Q: What surface of the target does the binder cover?

A: The target is the 23S rRNA pseudouridine1911/1915/1917 synthase from Bacteroidota. The binder, a 69-residue minibinder, lays two helices and their connecting loop across a target helix, neighbouring loops and the N-terminal region. All structures and outcomes here are computed, and real binding may differ.

Q: The target sequence is: MVFVDGKIASTATMIKGTERITYSPAIEVERGKKLVLKLEVVYEDDYLAIVNKPAGILVSGNSFKTITNALVLNLDRSGQVDVTKPQPVHRLDYPTTGLLLVGKTTSSILALNQLFQNKEIAKTYKAVTIGPMSIKGSINQTIDVKEAESFYEVLKTVPSARFGCLNLVKLVPTTGRRHQLRKHLSGIGNPIFGDLEYGQDNLILKGKGLYLHAFSLEFIHPFTHKRMHVKKNPPTKFDKIFAE

The starting binder, our first template, is: NLEEAVEQYLKVEKVLLKRLENGDDDEDFDAELIMDNLKENHKNFVKQLKKFEKEEKKKKKKKKKKKKQ

Co-folded model of the target and the binder:
């Protein structure tokens, strides 16, 4: 936190030049902590990166084991003047796998945050769901009294002795409410395979994790102005369900 | 240029802070991540101010040496 005259300050306050500027290093002694965890880097340039988040780790938080703490050992340092410690710009759930967008400069972090705010980043997910399901549809059920919207399309369906049938589903959320896809799919009677929290009684698969994967990101690169369309296939456990 | 970069930062920062005040955060606009990002940006800006001041002192010393010769 930076303070001007005892108040928390914005960047504008610091630039005006006649005010006292104080910095309180005790607030954010960032740890020199670096998590040794190999991350798959799907894309990287001098401004941003996209990593494939594994299951079973938080993106960020107070614990040592986070994606944020692993980024510095997996990414190249930017050569730009405004280089900073790499930071994720959005979240995925603890058990969710897939594409996570990271900024490497102060300007890229701000630009990516603005792209998300303006809904200028198109995201798709893949999931395995349980039970009979319409080929496609939309889900608009509110989450915590806030508007939420998810589109879905069933790509494949296979029979299952225990679960009736399992579906490979493409998902396009237009909002990012916490646990949105998990809540929406459970709410229409088609919970995500392996969801311990929102699954139905006697239909919860244990021991294989959540079958939810952040599959693609599409946006205009804020610095090169190229159209970006980055994809990463789900973990192989998905293929084992739908093989042949 | 620097003035244009500063104006762009201020515009984006203002919009982000205003949305955080509304309490309508989500996974694509997470309050904790946004505040951490803004904090890192502020630290980087302070470092650049100190670097600019250091370079201005070096220029003043060079001018004084030229006058003494």
């Amino acid at each position: 936190m930076v303070f001007v005259d005892g108040k928390i300050a914005s960047t504008a306050t610091m630039i005006k030049g006649t005010e006292r500027i104080t910095y309180s290093p005790a607030i954010e002694v960032e740890r020199g902590k670096k998590l040794v965890l190999k991350l798959e880097v799907v894309y990287e340039d001098d401004y941003l990166a996209i990593v494939n988040k594994p299951a079973g780790i938080l993106v960020s938080g107070n614990s040592f084991k986070t994606i944020t703490n692993a980024l510095v050992l997996n990414l190249d340092r930017s050569g730009q003047v405004d280089v900073t410690k790499p930071q994720p710009v959005h979240r995925l759930d603890y058990p969710t796998t897939g594409l996570l967008l990271v900024g490497k400069t102060t300007s890229s972090i701000l630009a990516l945050n603005q792209l998300f705010q303006n809904k200028e980043i198109a995201k798709t997910y893949k999931a395995v769901t349980i039970g009979p399901m319409s080929i496609k549809g939309s889900i608009n059920q509110t989450i915590d009294v806030k508007e939420a919207e998810s589109f879905y399309e069933v790509l494949k369906t296979v029979p299952s002795a225990r679960f009736g049938c399992l579906n490979l589903v493409k998902l396009v959320p237009t909002t990012g409410r916490r646990h949105q896809l998990r809540k929406h799919l459970s709410g229409i009677g088609n919970p995500i395979f392996g969801d311990l929290e929102y699954g139905q009684d006697n239909l919860i698969l244990k021991g294989k994790g959540l079958y939810l994967h952040a599959f693609s990101l599409e946006f205009i690169h804020p610095f090169t102005h190229k159209r970006m369309h980055v994809k990463k296939n789900p973990p192989t456990k998905f293929d084992k369900i739908f093989a042949e | 240029n620097l003035e244009e970069a500063v104006e762009q930062y201020l515009k984006v920062e203002k919009v982000l802070l205003k949305r955080l005040e509304n309490g309508d955060d989500d996974e694509d606009f997470d309050a904790e991540l946004i505040m951490d990002n803004l904090k890192e940006n502020h630290k980087n800006f302070v470092k650049q101010l100190k670097k600019f001041e250091k370079e201005e002192k070096k220029k003043k010393k060079k001018k004084k040496k030229k006058k003494k010769q």

With D26E, H42Y and N44V, is the binder predicted to become less sticky?

A: Yes, less sticky. In the template, D26 forms a salt bridge with the target's R177, H42 rests against its V2 and M14, and N44 grazes its T106. The mutant cannot be placed reliably, so the cause is unclear.

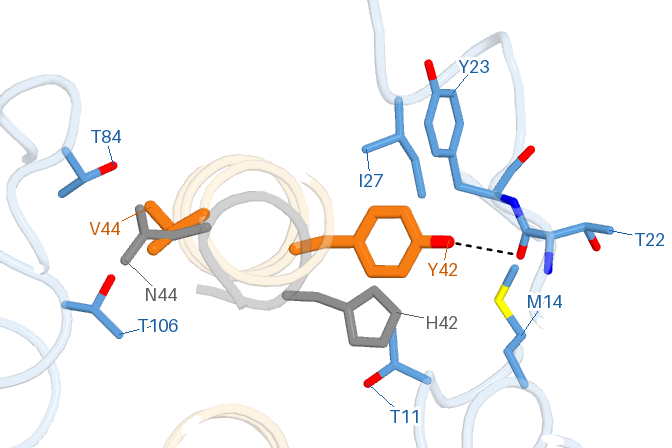
H42Y and N44V near the target's M14, Y23 and T106, with old side chains gray, new ones orange and target residues blue. These views use one predicted model apiece and draw its polar contacts as dashes; a bond that most other predictions lack is treated as absent in the text.

Q: Is E13A with D26F and L33F predicted to bind more strongly, more weakly or the same?

A: About the same. A13 gives up hydrogen bonds to the target's T11, and F26 trades the salt bridge for a backbone hydrogen bond to its G176. F33 keeps leucine's contacts with the target's P88, V89 and H90, adding R91. The pose shifts, and gains may offset losses.

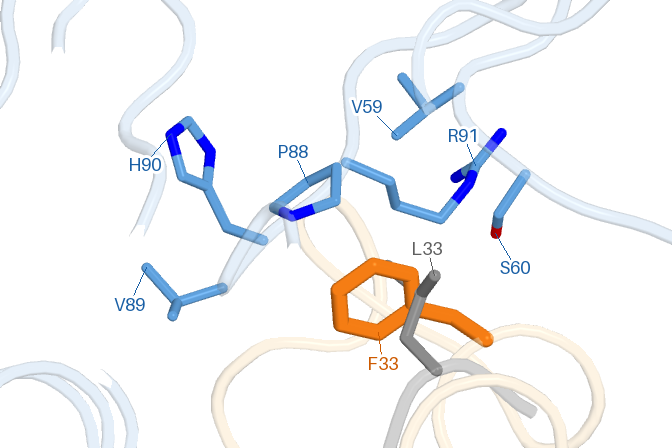
L33F beside the target's P88, V89, H90 and R91.

Q: Would ordering E13V, R19I and L33Y be expected to give me a better binder?

A: No, a worse one, with an uncertain pose. Valine cannot make E13's side-chain hydrogen bonding to the target's T11, isoleucine shortens R19, which reached its Q117, and tyrosine brings a hydroxyl to leucine's site. Any could contribute.

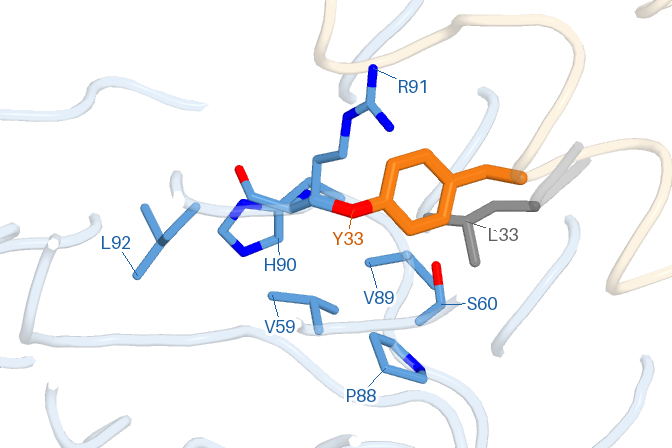
L33Y beside the target's P88, V89 and H90.

Q: In the model, does D26W with F29Q and K43I tighten or loosen the complex?

A: Neither, though the mutant's placement is doubtful. The template's D26 pairs with the target's R177, F29 leans on its Q117, and K43 skims its Y23. What replaces those contacts is unknown.

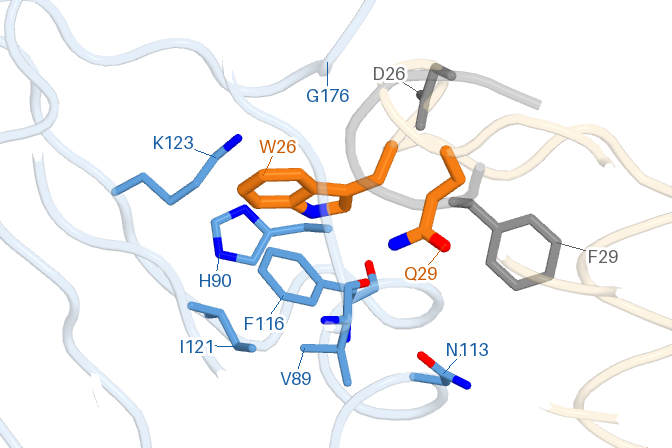
D26W and F29Q overlaid on the template's pose, near the target's N113, F116 and G176.

Q: How would E27F, E40T and L49N change the predicted interaction?

A: They would weaken it, leaving no dependable pose. The binder's E27 hydrogen-bonds to the backbone of the target's R91, G176 and H179, a polar setting that may suit phenylalanine poorly. But E40, against the target's Q87, and L49, near its M14, change too.

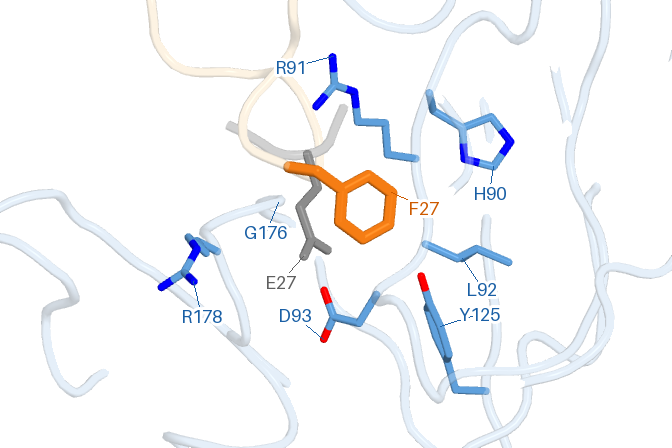
E27F among the target's R91, D93, G176 and R178.

Q: Does E32N with K39L make the modelled binder less sticky?

A: No, about equally sticky. Neutral N32 loses the salt bridge to the target's R91, while L39 settles against its Y23. The pose shifts and the binder's R19 finds the target's V89 backbone, perhaps compensating.

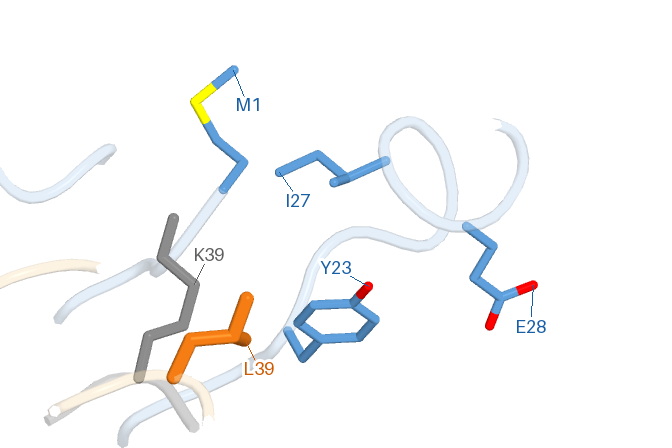
K39L near the target's Y23 and I27.

Q: Which predicted bin takes L16Y, K39N and L49H: stronger, weaker or no change?

A: Weaker. The template's L16 sits against the target's N113, while K39 and L49 only brush the target. Tyrosine may be awkward at 16, but the pose is too uncertain to tell.

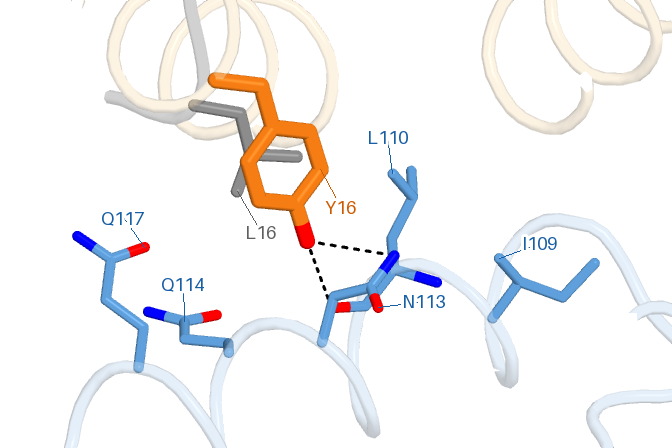
L16Y beside the target's L110, N113 and Q117.

Q: Should I expect a better binder from L16H and K39R?

A: No, a worse one, again without a trustworthy pose. K39R keeps the charge at a marginal contact, so suspicion falls on placing polar histidine by the target's N113, though neither substitution is isolated.

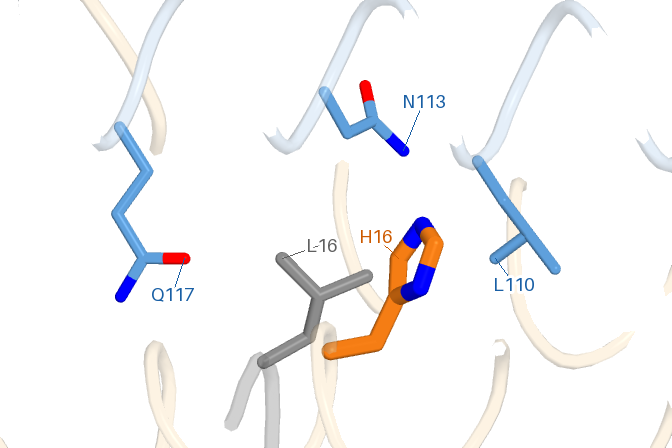
L16H overlaid on the template's pose, near the target's L110, N113 and Q117.

Q: Does E13L with N41E tighten or loosen the modelled complex?

A: Neither. L13 loses glutamate's hold on the target's S10 and T11. E41 keeps asparagine's contact with the target's T106 and adds hydrogen bonds to its T84, Q87 and T106. The pose moves, and the effects may cancel.

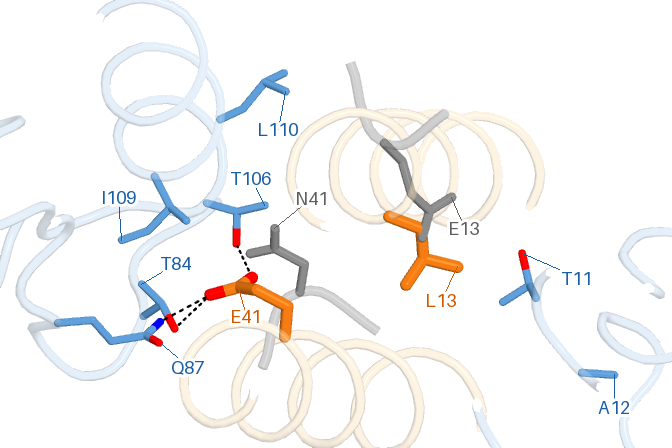
N41E and E13L with the target's T11, T84, Q87 and T106.

Q: What would Q8N, D26V and N44I do to the predicted interaction?

A: Weaken it, with the placement unresolved. The template's Q8 has no lasting contact, and N44 only a faint one. V26 cannot pair with the target's R177, but other mutants lose that charge and hold level, so this is an incomplete explanation.

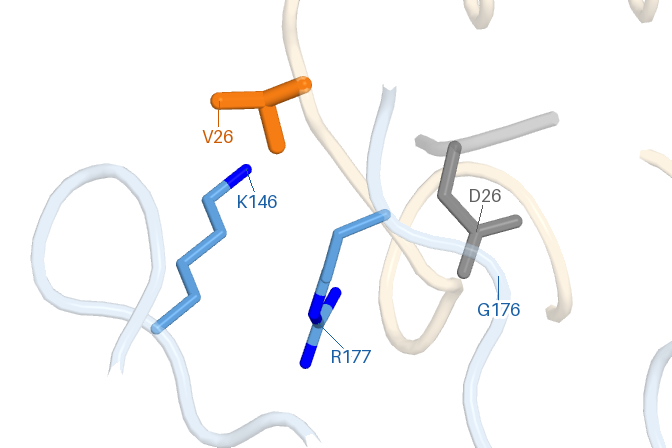
D26V overlaid on the template's pose, near the target's K146, G176 and R177.

Q: With L33V, N44V and K47R, is the binder predicted to become less sticky?

A: No, much stickier, and this becomes the template. The smaller V33 keeps the target's V89 and H90. V44 nestles against its T84 and T106, where asparagine made only glancing contact; threonine methyl groups plausibly welcome valine. R47, replacing a free lysine, just reaches the target's E28. N44V also appears in an earlier, weaker mutant, so credit belongs to the combination.

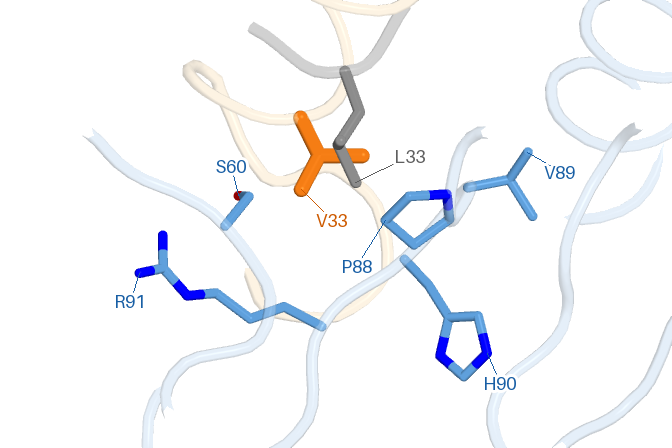
L33V beside the target's P88, V89 and H90.

Q: Is E32K with I34E and E56R predicted stronger, weaker or unchanged?

A: Far weaker, with no credible pose. K32 turns a salt bridge with the target's R91 into likely repulsion, and E34 puts charge on a hydrophobic position near its N113. The binder's E56 has no steady contact to lose.

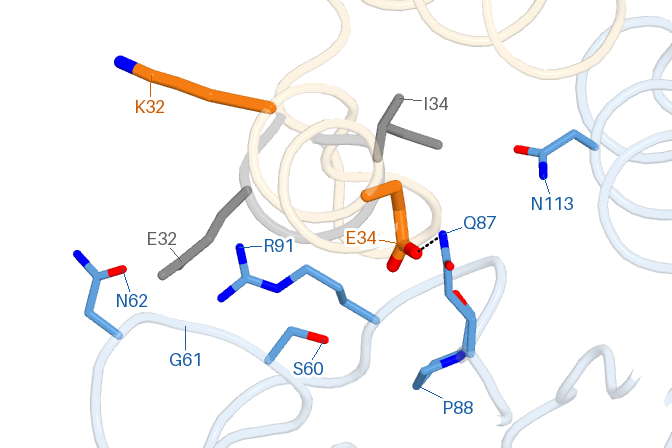
E32K and I34E near the target's S60, R91 and N113.

Q: Would ordering E27T with F45S get me a better predicted binder?

A: No, a far worse one that cannot be positioned reliably. Threonine shortens E27, which lies along the target's R178 and bonds to its H179 backbone. Serine removes the ring that F45 rests on the target's T11. Either loss could matter.

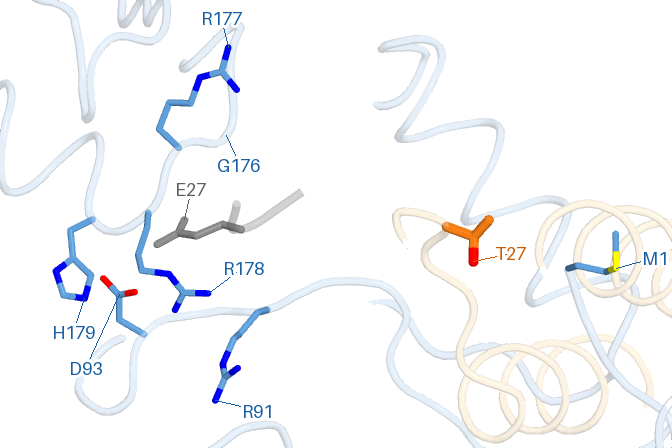
E27T overlaid on the template's pose, near the target's R91, G176, R178 and H179.

Q: In the model, do L2R, E13P and V44I tighten or loosen the complex?

A: They loosen it greatly, and the pose becomes uncertain. R2 puts charge where leucine meets the target's I21 and Y23. E13 has no stable contact in this template, but proline may disrupt the first helix. I44 may crowd the target's T84 and T106.

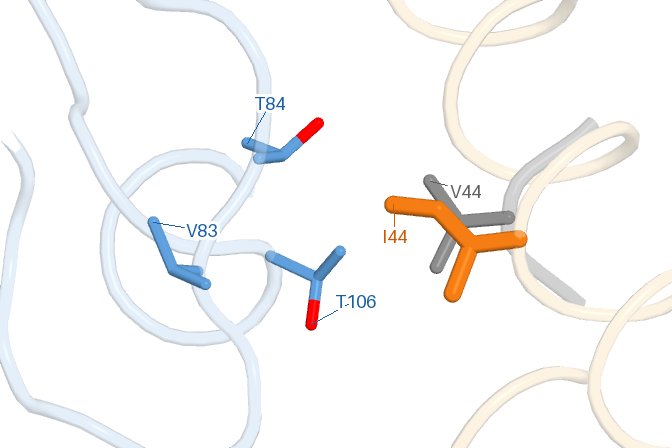
V44I beside the target's V83, T84 and T106.

Q: How would G23D and D36G change the predicted interaction?

A: They would strengthen it, and both are carried forward. Position 23 hardly reaches the target's K146 before or after, while G36 stays near its Q87 and loses a faint contact with S60. The pose shifts, bringing the binder's Q8 to the target's T106 and its K11 to the target's L110. The substituted residues' own contacts don't explain the gain.

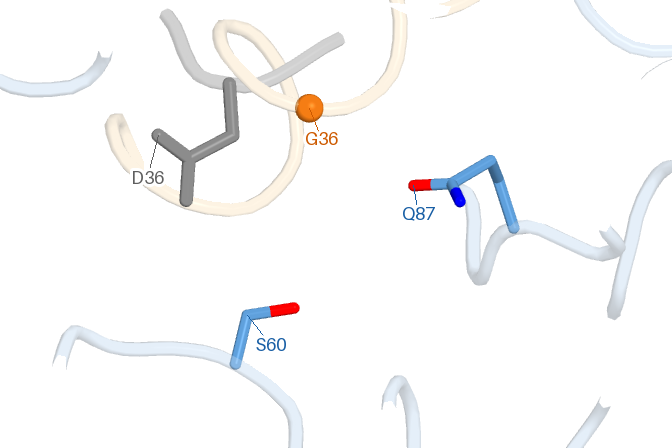
D36G near the target's S60 and Q87.

Q: Do L16F, R19K and V33M leave the modelled binder less sticky?

A: Yes, far less. F16 spreads from the target's N113 to its I109 and L110, and M33 adds its R91. But K19 trades arginine's hydrogen bonds with the target's V89 backbone and N113 for one to Q117, and the binder's V12 loses the target's T106 and L110. The added bulk may unseat the first helix.

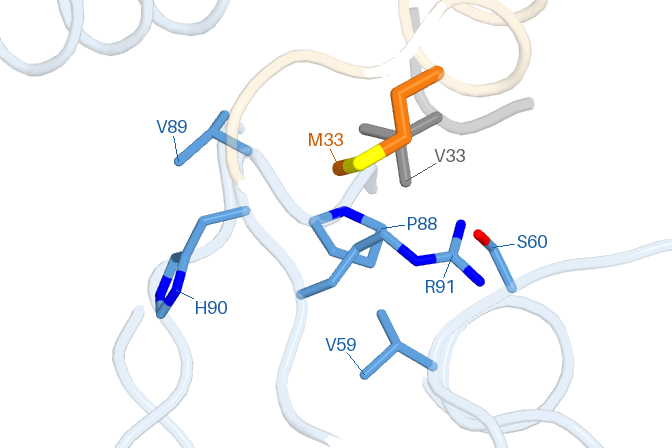
V33M beside the target's P88, V89, H90 and R91.

Q: Which predicted bin takes V15F, D24Q and E32D?

A: Stronger binder, so all are kept. F15 retains valine's contacts with the target's L110, N113 and Q114 and extends to Q117, plausibly because a ring covers more of that helix. Q24 gains a backbone hydrogen bond to the target's R178, and D32 stays against its S60 and G61. The binder's D26 also pairs with the target's K119. No single substitution can claim the gain.

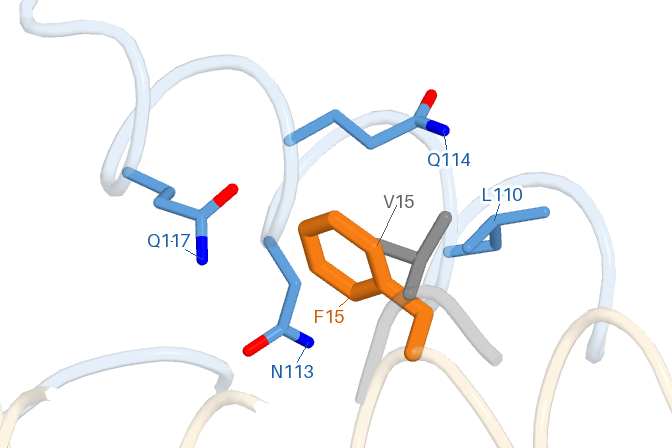
V15F against the target's L110, N113, Q114 and Q117.

Q: Which design comes out best?

A: That last mutant, carrying V15F, G23D, D24Q, E32D, L33V, D36G, N44V and K47R. It is predicted to bind far better than the start, with a confidently modelled interface.

Its sequence is: NLEEAVEQYLKVEKFLLKRLENDQDDEDFDADVIMGNLKENHKVFVRQLKKFEKEEKKKKKKKKKKKKQ

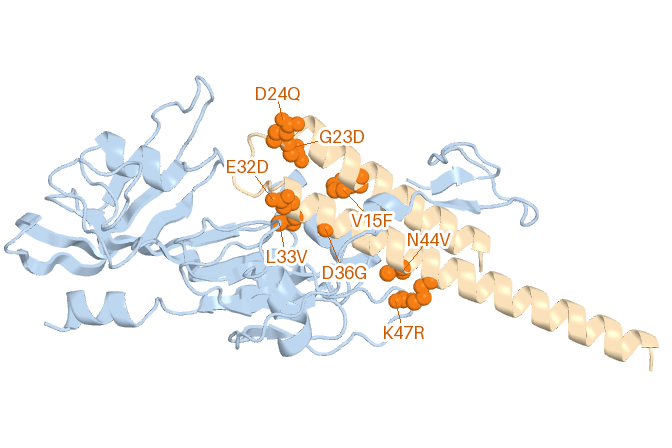
The final complex, with the target pale blue, the binder pale orange and side chains that differ from the start as orange spheres.

Q: What does this target want from a binder?

A: The predictions favor hydrophobic side chains at binder positions 12, 15 and 16, with phenylalanine at 15, against the target helix around L110 and N113. The binder's R19 and N37 add hydrogen bonds to that N113. Compact valines suit 33, against the target's P88 to H90, and 44, against its T84 and T106.

They also favor an acidic binder loop: D25, D26, D28 and D30 pair with the target's K146, K119, K123 and R91 respectively, while the binder's E27 bonds backbone to backbone with the target's G176.

Predicted binding falls in mutants that replace the binder's E27, put a ring at 16, isoleucine at 44, tyrosine or methionine at 33, lysine at 32 or proline in the first helix. Those are the things to avoid, although each comes alongside other substitutions and its individual effect remains an inference.